Engineer: The target is the sulfur carrier protein ThiS from a Verrucomicrobiota bacterium: MKTEMGKIIVNGEMRECLLPCTVADLLKELDLKPTQVVVERNGEVLPKARMASVLLHHGDSVEIILPVAGG

The starting nanobody is: QVQLAESGGGLVQAGGSLRLSCAASGRLSSFFVLGWFRQAPGKERDFVAGIFTSDGETYYADSVKGRFTITRDNYKNTLYLQMDSLKPEDTAVYYCKGRSGSGRYGSGYSVWGQGTLVTVSS

In silico complex, binder last:
Amino acid sequence: MKTEMGKIIVNGEMRECLLPCTVADLLKELDLKPTQVVVERNGEVLPKARMASVLLHHGDSVEIILPVAGG
Amino acid sequence: QVQLAESGGGLVQAGGSLRLSCAASGRLSSFFVLGWFRQAPGKERDFVAGIFTSDGETYYADSVKGRFTITRDNYKNTLYLQMDSLKPEDTAVYYCKGRSGSGRYGSGYSVWGQGTLVTVSS
């Protein structure tokens, strides 16, 4: 599979990376585990089971949400 | 928080043009990035076009490059999508999105409009 540098928006910040890549690949680059986060892709929650198969493309908007620990 | 509302959707013949508007309830500059996304029936929501508010840099999905133009009017606090050379595959609900800028996880917020339907008939 051919990849090229492209742009995605992660939590409002532009990130250049080789695309396409999976959501799991992105999390690994950020040193995050799927069990630690909730991920939305283009405004839609992405179940953990799909993170290793769903591809990100140029322009995609990703929200990575760390659940608040109890106070 | 600033709210967003889309308008301008409708029925248009292939080859035609349409301009979508996204009115903000406050300043567009309160967002770091603004964009248009679309969701066709039975498909996931996909990126269409985006603009960074600080420098006006634009970026587009390959499928619309050369046909669609994202612009903004900071006086009217309105984001636009000019859609030319429309094709039936452009049929979708179009959503406007704003994201407040932040580099930290869990900070800032996103706002989505309610969507406006564009139907392109052959």

How does it sit?

Analyst: Every structure and binding change here is a computational prediction, not an observation. Numbering runs sequentially along each chain.

The binder's framework meets a target loop: Phe37, Arg45 and Trp112 rest against the target's Asn42, while the binder's Glu44 pairs with the target's Arg41 and Arg50. CDR2 lies along the target's Lys7, Ile9 and Met14. From CDR3, Lys97 and Arg99 form salt bridges with the target's Glu63.

Engineer: The first step substitutes Gly103Thr and Tyr105Trp in CDR3. Gly103 grazes the target's Glu13, and Tyr105 lies against its Leu32, Ile64 and Leu66. What happens?

Analyst: The pair is a predicted loss, so the parent sequence, our best so far, stays. No reliable pose emerges. Threonine may restrict a flexible loop, or tryptophan may be too bulky.

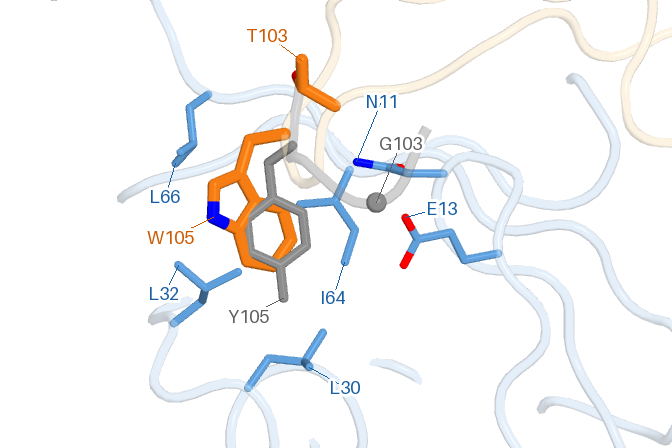
Gly103Thr and Tyr105Trp near the target's Glu13, Leu32, Ile64 and Leu66, with old side chains gray, new ones orange and target residues blue. Only one of the repeated predictions is pictured each time, with dashes for its possible hydrogen bonds; the description keeps to bonds found in a majority of the models.

Engineer: What about Arg99Ile with Tyr105Arg? Besides bridging to Glu63, Arg99 touches the target's Gly12 and hydrogen-bonds to its Asn11 backbone. Tyr105 covers that hydrophobic patch.

Analyst: The modelled interface deteriorates sharply, leaving the pose uncertain. Isoleucine cannot form a salt bridge, and arginine brings charge to a nonpolar surface; either could hurt.

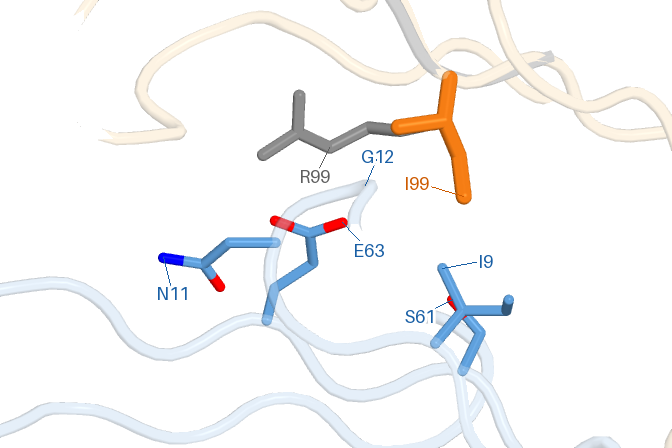
Arg99Ile, overlaid on the parent's pose, near the target's Asn11, Gly12 and Glu63.

Engineer: And Ser102Ala with Tyr105Gly? Ser102 only brushes the target's Asn11, Gly12 and Glu13, while Tyr105 has its hydrophobic contacts.

Analyst: The variant scores level with the parent sequence, which stays. Ala102 settles against Glu13, and Gly105 makes no lasting contact. The tyrosine seems dispensable here, unless alanine compensates.

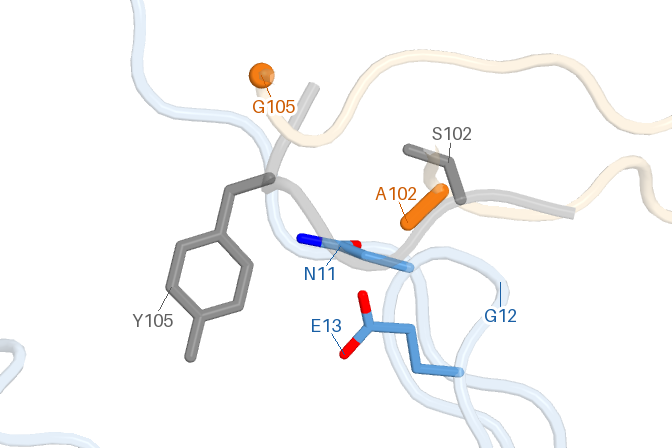
Ser102Ala and Tyr105Gly, with the parent overlaid on the new pose, near the target's Asn11, Gly12 and Glu13.

Engineer: Next come Arg99Asn and Gly103Asp, replacing the Glu63 partner and the glycine beside Glu13.

Analyst: This is expected to be a weaker binder, and its placement is unresolved. Removing a positive charge and adding a negative one probably suits those two target glutamates poorly.

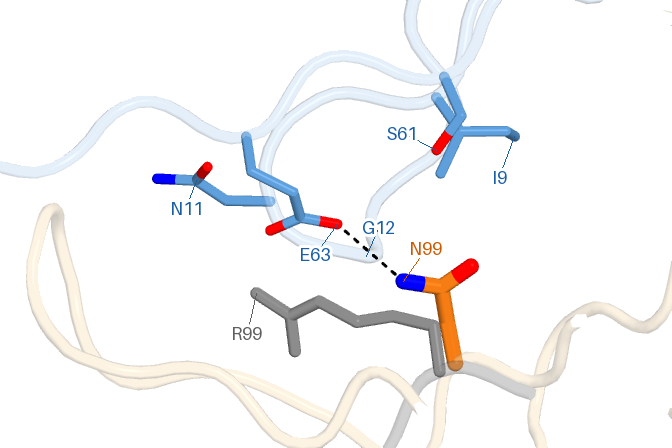
Arg99Asn near the target's Asn11, Gly12 and Glu63.

Engineer: How do Arg99Gln and Tyr105Met fare, again changing the contacts with Glu63 and the Leu32 patch?

Analyst: They bring a large predicted loss, with no dependable pose. Glutamine can hydrogen-bond but is uncharged. All three variants lacking Arg99 fall behind, suggesting its charge matters, though each carries another substitution.

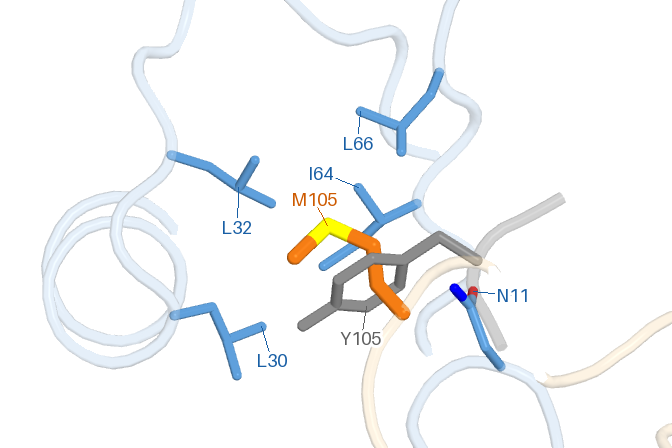
Tyr105Met near the target's Leu32, Ile64 and Leu66.

Engineer: Take Phe32Ile in CDR1 and Phe52Met in CDR2. Phe32 skims the target's Gly12, and Phe52 rests on its Ile9 and Met14.

Analyst: The modelled interface improves, and this becomes the parent sequence. Ile32 fits against Gly12, while Met52 keeps Met14 but leaves Ile9. Nonaromatic side chains may follow this surface more closely than rigid rings, though either substitution could be responsible.

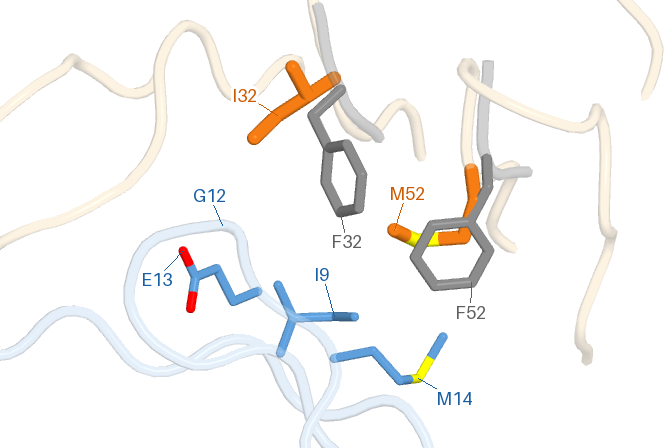
Phe32Ile and Phe52Met near the target's Ile9, Gly12 and Met14.

Engineer: Now Arg104Met and Tyr105Ile. Arg104 is at the fringe of the target's Asn11, and Tyr105 still spans Leu32, Ile64 and Leu66.

Analyst: The prediction is essentially unchanged, so neither is kept. Met104 stays peripheral, Ile105 retains Ile64 and Leu66, and the binder's Val33 now meets Ile9. A smaller hydrophobe apparently suffices at 105.

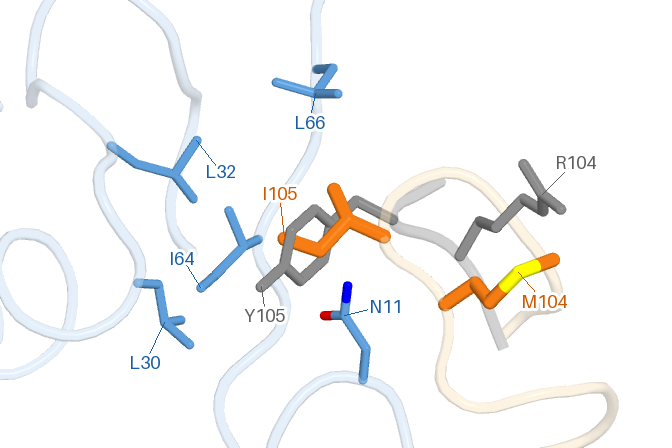
Arg104Met and Tyr105Ile near the target's Asn11, Ile64 and Leu66.

Engineer: What of Tyr105Asp with Gly106Val? The tyrosine sits on that same patch, and Gly106 lightly touches the target's Asn11 and Ile64.

Analyst: There is no appreciable predicted change, and the parent sequence stands. Neither new residue holds a contact, but the binder's Ser102 reaches Glu13 and its Gly103 forms a backbone hydrogen bond with Asn11. The loop may compensate by rearranging.

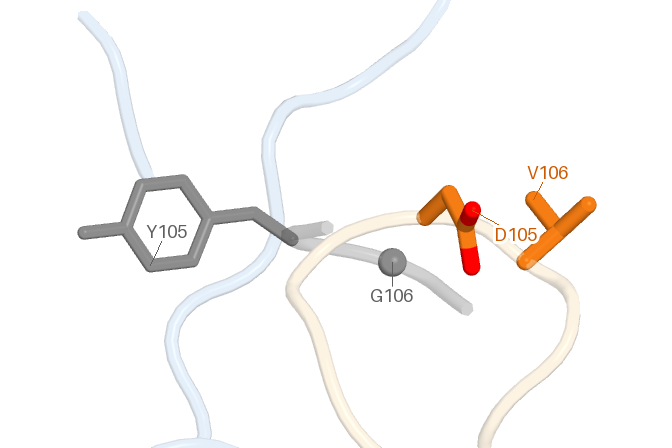
Tyr105Asp and Gly106Val, with the parent overlaid on the new pose and no target residue close enough to draw.

Engineer: Consider Val33Tyr in CDR1 and Ser54Arg in CDR2. Val33 hardly reaches the target's Ile9 and Gly12, and Ser54 has no stable partner.

Analyst: That is a predicted gain, and both enter the parent sequence. Tyr33 lies on Ile9, and Arg54 forms a salt bridge with the target's Glu13. The binder's Phe47 and Tyr60 pick up the target's His58, while its Arg45 loses two backbone hydrogen bonds and Tyr59 leaves the target's Gly59. Longer reach at either substituted position could explain the gain.

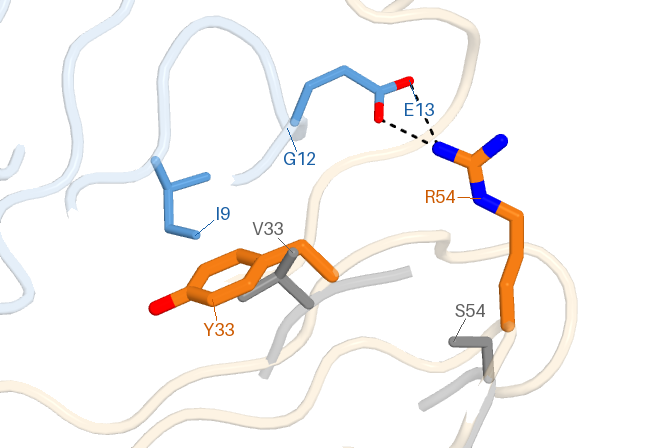
Val33Tyr and Ser54Arg near the target's Ile9, Gly12 and Glu13.

Engineer: Then Tyr59Leu in CDR2, with Ser102Asn? Tyr59 leans on the target's Ile9, and Ser102 grazes Asn11 and Glu13.

Analyst: The result is expected to be a stronger binder and takes over as the parent sequence. Leu59 nestles against the target's Lys7 and Met14, Asn102 has no regular contact, and the new His58 contacts disappear. Leucine plausibly suits methionine and lysine's hydrocarbon stem, although its effect is not isolated.

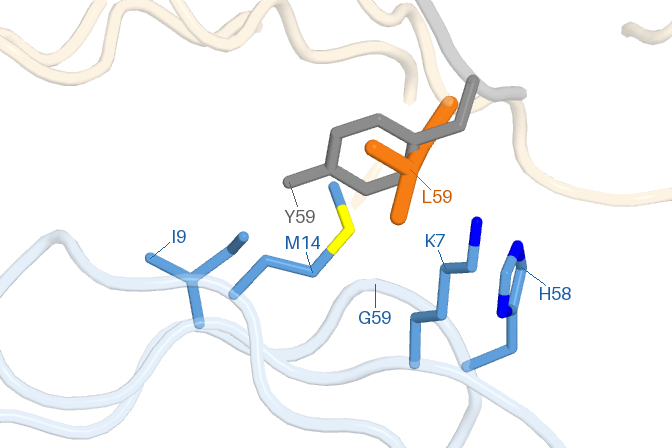
Tyr59Leu near the target's Lys7, Ile9 and Met14.

Engineer: Suppose we substitute Glu57Tyr and Leu59Asn. Both CDR2 residues touch the target's Met14 and Lys7, with Glu57 forming a salt bridge to the lysine.

Analyst: This scores below the parent sequence. Tyr57 touches both residues without the charge pairing, and Asn59 instead hydrogen-bonds to His58. That bond probably cannot repay the lost packing and salt bridge.

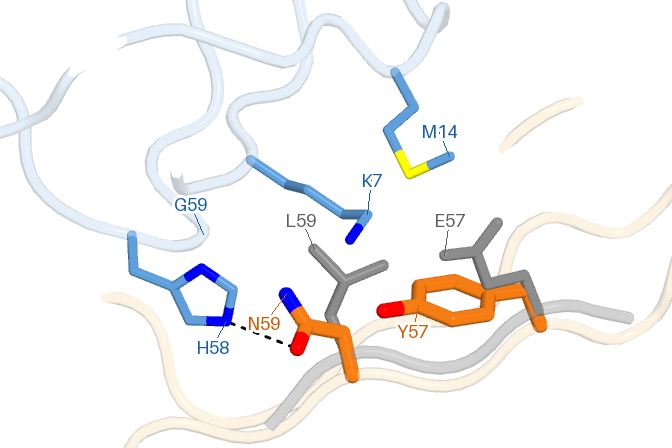
Glu57Tyr and Leu59Asn near the target's Lys7, Met14 and His58.

Engineer: How about Tyr33Trp and Tyr105Trp? Tyr33 now covers the target's Ile9 and Gly12, and Tyr105 its usual patch.

Analyst: A large loss is predicted. Trp33 keeps only Ile9, and the binder's Met52 loses a contact with Glu13. Trp105 actually adds the target's Leu30, so more contact is no guarantee. The larger ring at 33 may disturb its neighbors.

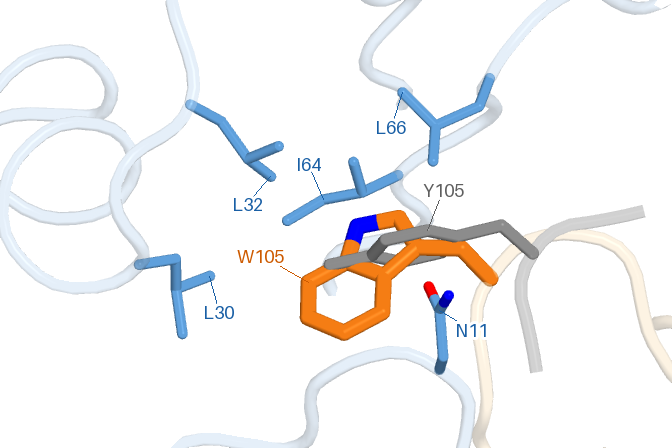
Tyr105Trp near the target's Leu30, Leu32, Ile64 and Leu66.

Engineer: Next are Arg54Gly and Leu59Arg. Arg54 pairs with Glu13, and Leu59 sits against Lys7 and Met14.

Analyst: The variant scores far below the parent sequence and has no trustworthy pose. Glycine cannot bridge to Glu13, and arginine may be repelled by the target's Lys7.

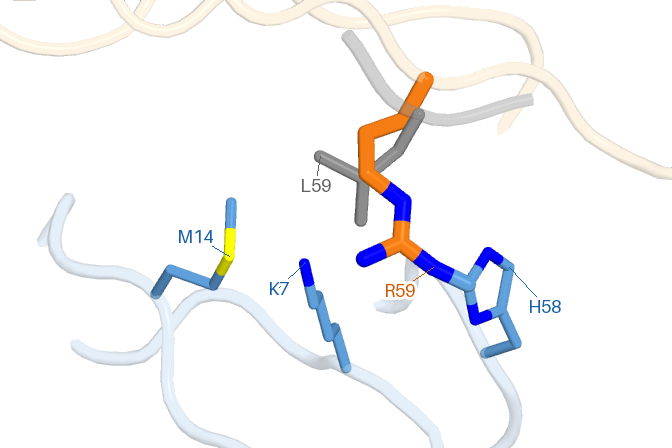
Leu59Arg near the target's Lys7, Met14 and His58.

Engineer: And Met52Leu with Leu59Ser? Met52 contacts the target's Glu13 and Met14, while Leu59 contacts Lys7 and Met14.

Analyst: Here the modelled interface deteriorates badly. Leu52 keeps only Met14, Ser59 just brushes His58, and the binder's Glu57 slips off Met14, although Phe47 regains His58. Thinner cover around Met14 is a likely cause.

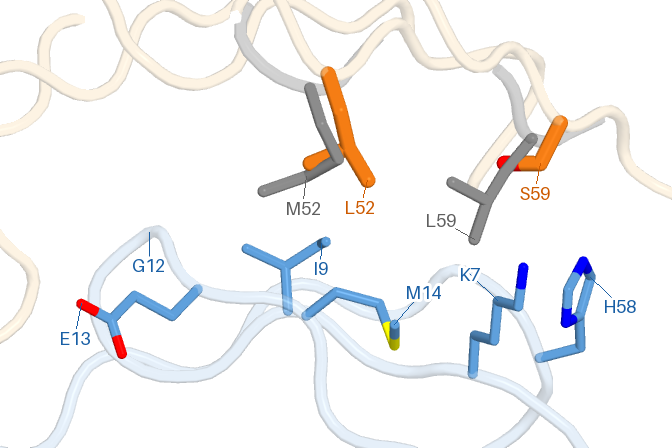
Met52Leu and Leu59Ser near the target's Lys7, Glu13, Met14 and His58.

Engineer: What do Arg54Ile and Glu57Gln do? Those residues make the salt bridges to the target's Glu13 and Lys7, respectively.

Analyst: Predicted binding holds about steady, and the parent sequence is retained. Ile54 finds no consistent partner, while Gln57 hydrogen-bonds to Lys7 and still touches Met14. Neither bridge seems essential, perhaps because water competes for such charges.

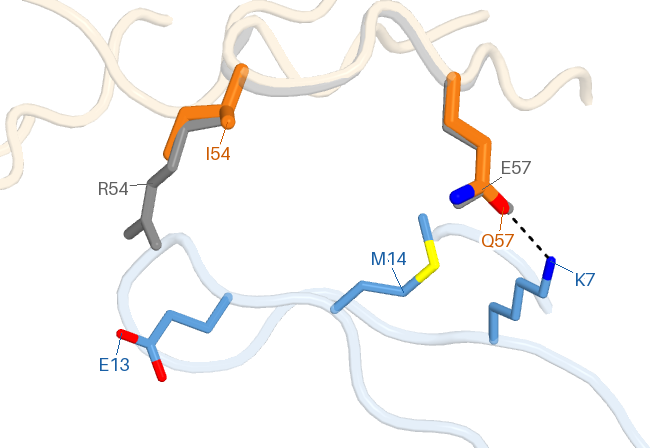
Arg54Ile and Glu57Gln near the target's Lys7, Glu13 and Met14.

Engineer: Now Arg54Ser, at the Glu13 bridge, with Ser110Leu in CDR3. Ser110 starts out hydrogen-bonded to the target's Glu63 but only skims it in this parent sequence.

Analyst: The pair is expected to be a much weaker binder. Ser54 makes no lasting contact, and Leu110 presses against Glu63. Since losing Arg54 can be tolerated, the likelier cause is a hydrophobic group crowding that carboxylate.

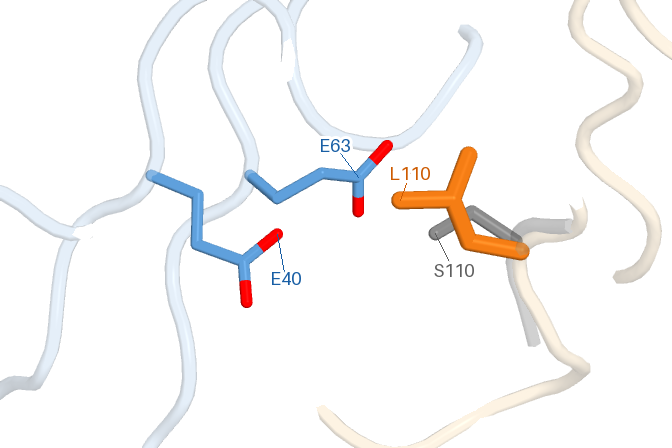
Ser110Leu near the target's Glu40 and Glu63.

Engineer: What about Tyr33Ile and Ser110Gly, replacing the ring over Ile9 and Gly12 and the serine beside Glu63?

Analyst: The predicted loss is large. Ile33 retains both contacts, Gly110 has none, and Met52 again loses Glu13. These modest changes do not readily explain so steep a drop.

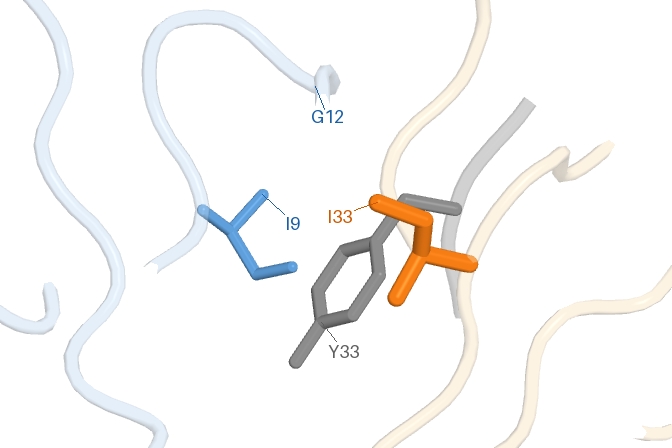
Tyr33Ile near the target's Ile9 and Gly12.

Engineer: Take Ile32Asp and Arg99Leu. Ile32 rests on the target's Gly12; Arg99 touches Asn11 and Gly12 and bridges to Glu63.

Analyst: This scores well below the parent sequence. Asp32 scarcely reaches Gly12, and Tyr33 loses it. Leu99 keeps arginine's neighbors but not its salt bridge. New hydrogen bonds, from the binder's Arg104 to Asn11 and Ser110 to Glu63, apparently cannot offset the missing charge pair and packing.

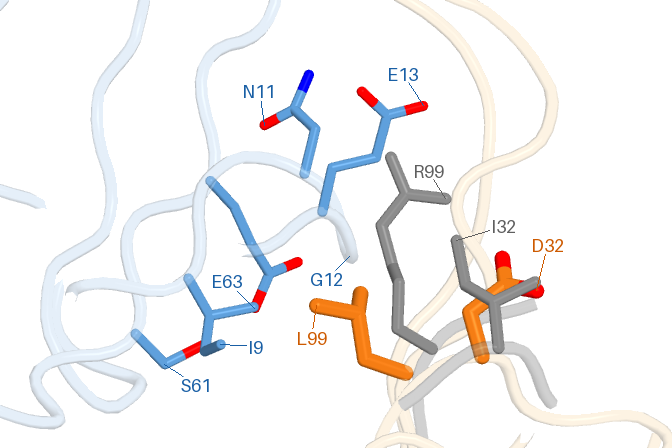
Ile32Asp and Arg99Leu near the target's Asn11, Gly12 and Glu63.

Engineer: And Tyr33Asp with Tyr105Leu? One ring covers Ile9 and Gly12, the other Leu32, Ile64 and Leu66.

Analyst: The modelled interface deteriorates severely. Asp33 only grazes its neighbors, and Leu105 touches Asn11 and Ile64. The binder's Met52 trades Glu13 for Ile9, and Ser110 hydrogen-bonds to Glu63, but Lys97 loses its bridge there. Given the earlier tolerance at 105, a charge beside nonpolar Ile9 is the likelier problem.

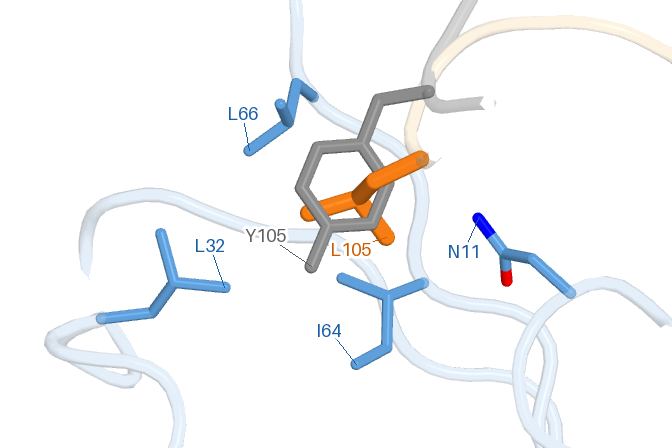
Tyr105Leu, with the parent overlaid on the new pose, near the target's Asn11, Leu32, Ile64 and Leu66.

Engineer: Which design comes out best overall?

Analyst: The one carrying Phe32Ile, Val33Tyr, Phe52Met, Ser54Arg, Tyr59Leu and Ser102Asn. It scores far above the start, with a confidently predicted interface: QVQLAESGGGLVQAGGSLRLSCAASGRLSSFIYLGWFRQAPGKERDFVAGIMTRDGETLYADSVKGRFTITRDNYKNTLYLQMDSLKPEDTAVYYCKGRSGNGRYGSGYSVWGQGTLVTVSS

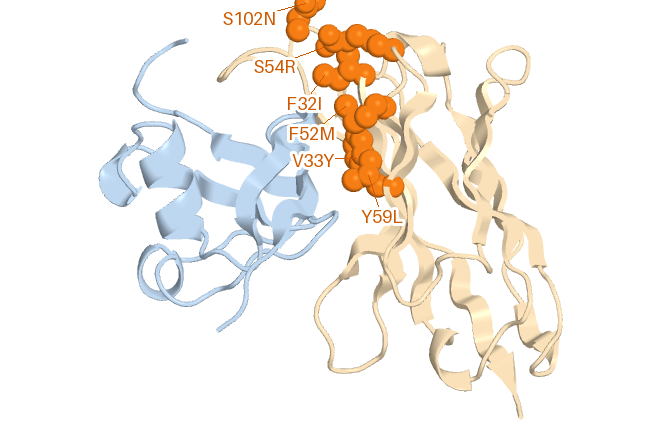
The final complex, with the target pale blue, the binder pale orange and side chains that differ from the start as orange spheres.

Engineer: So what does this target want from a binder?

Analyst: The predictions favor close, largely nonpolar cover of the target's Ile9, Gly12 and Met14, supplied by the binder's Ile32, Tyr33, Met52 and Leu59. They also favor positive Lys97 and Arg99 facing the target's Glu63, with a small polar Ser110 nearby. The framework contacts around the target's Asn42 persist, but no substitution tests them.

The binder's salt bridges from 54 and 57 look negotiable. Position 105 accepts glycine, isoleucine or aspartate in some pairings, but no replacement brings a predicted gain.

The predictions argue against removing Arg99's charge, placing aspartate at 32 or 33, putting asparagine, serine or arginine at 59, or replacing Tyr33, Gly103 or Ser110. Because every step pairs two substitutions, these preferences remain inferences.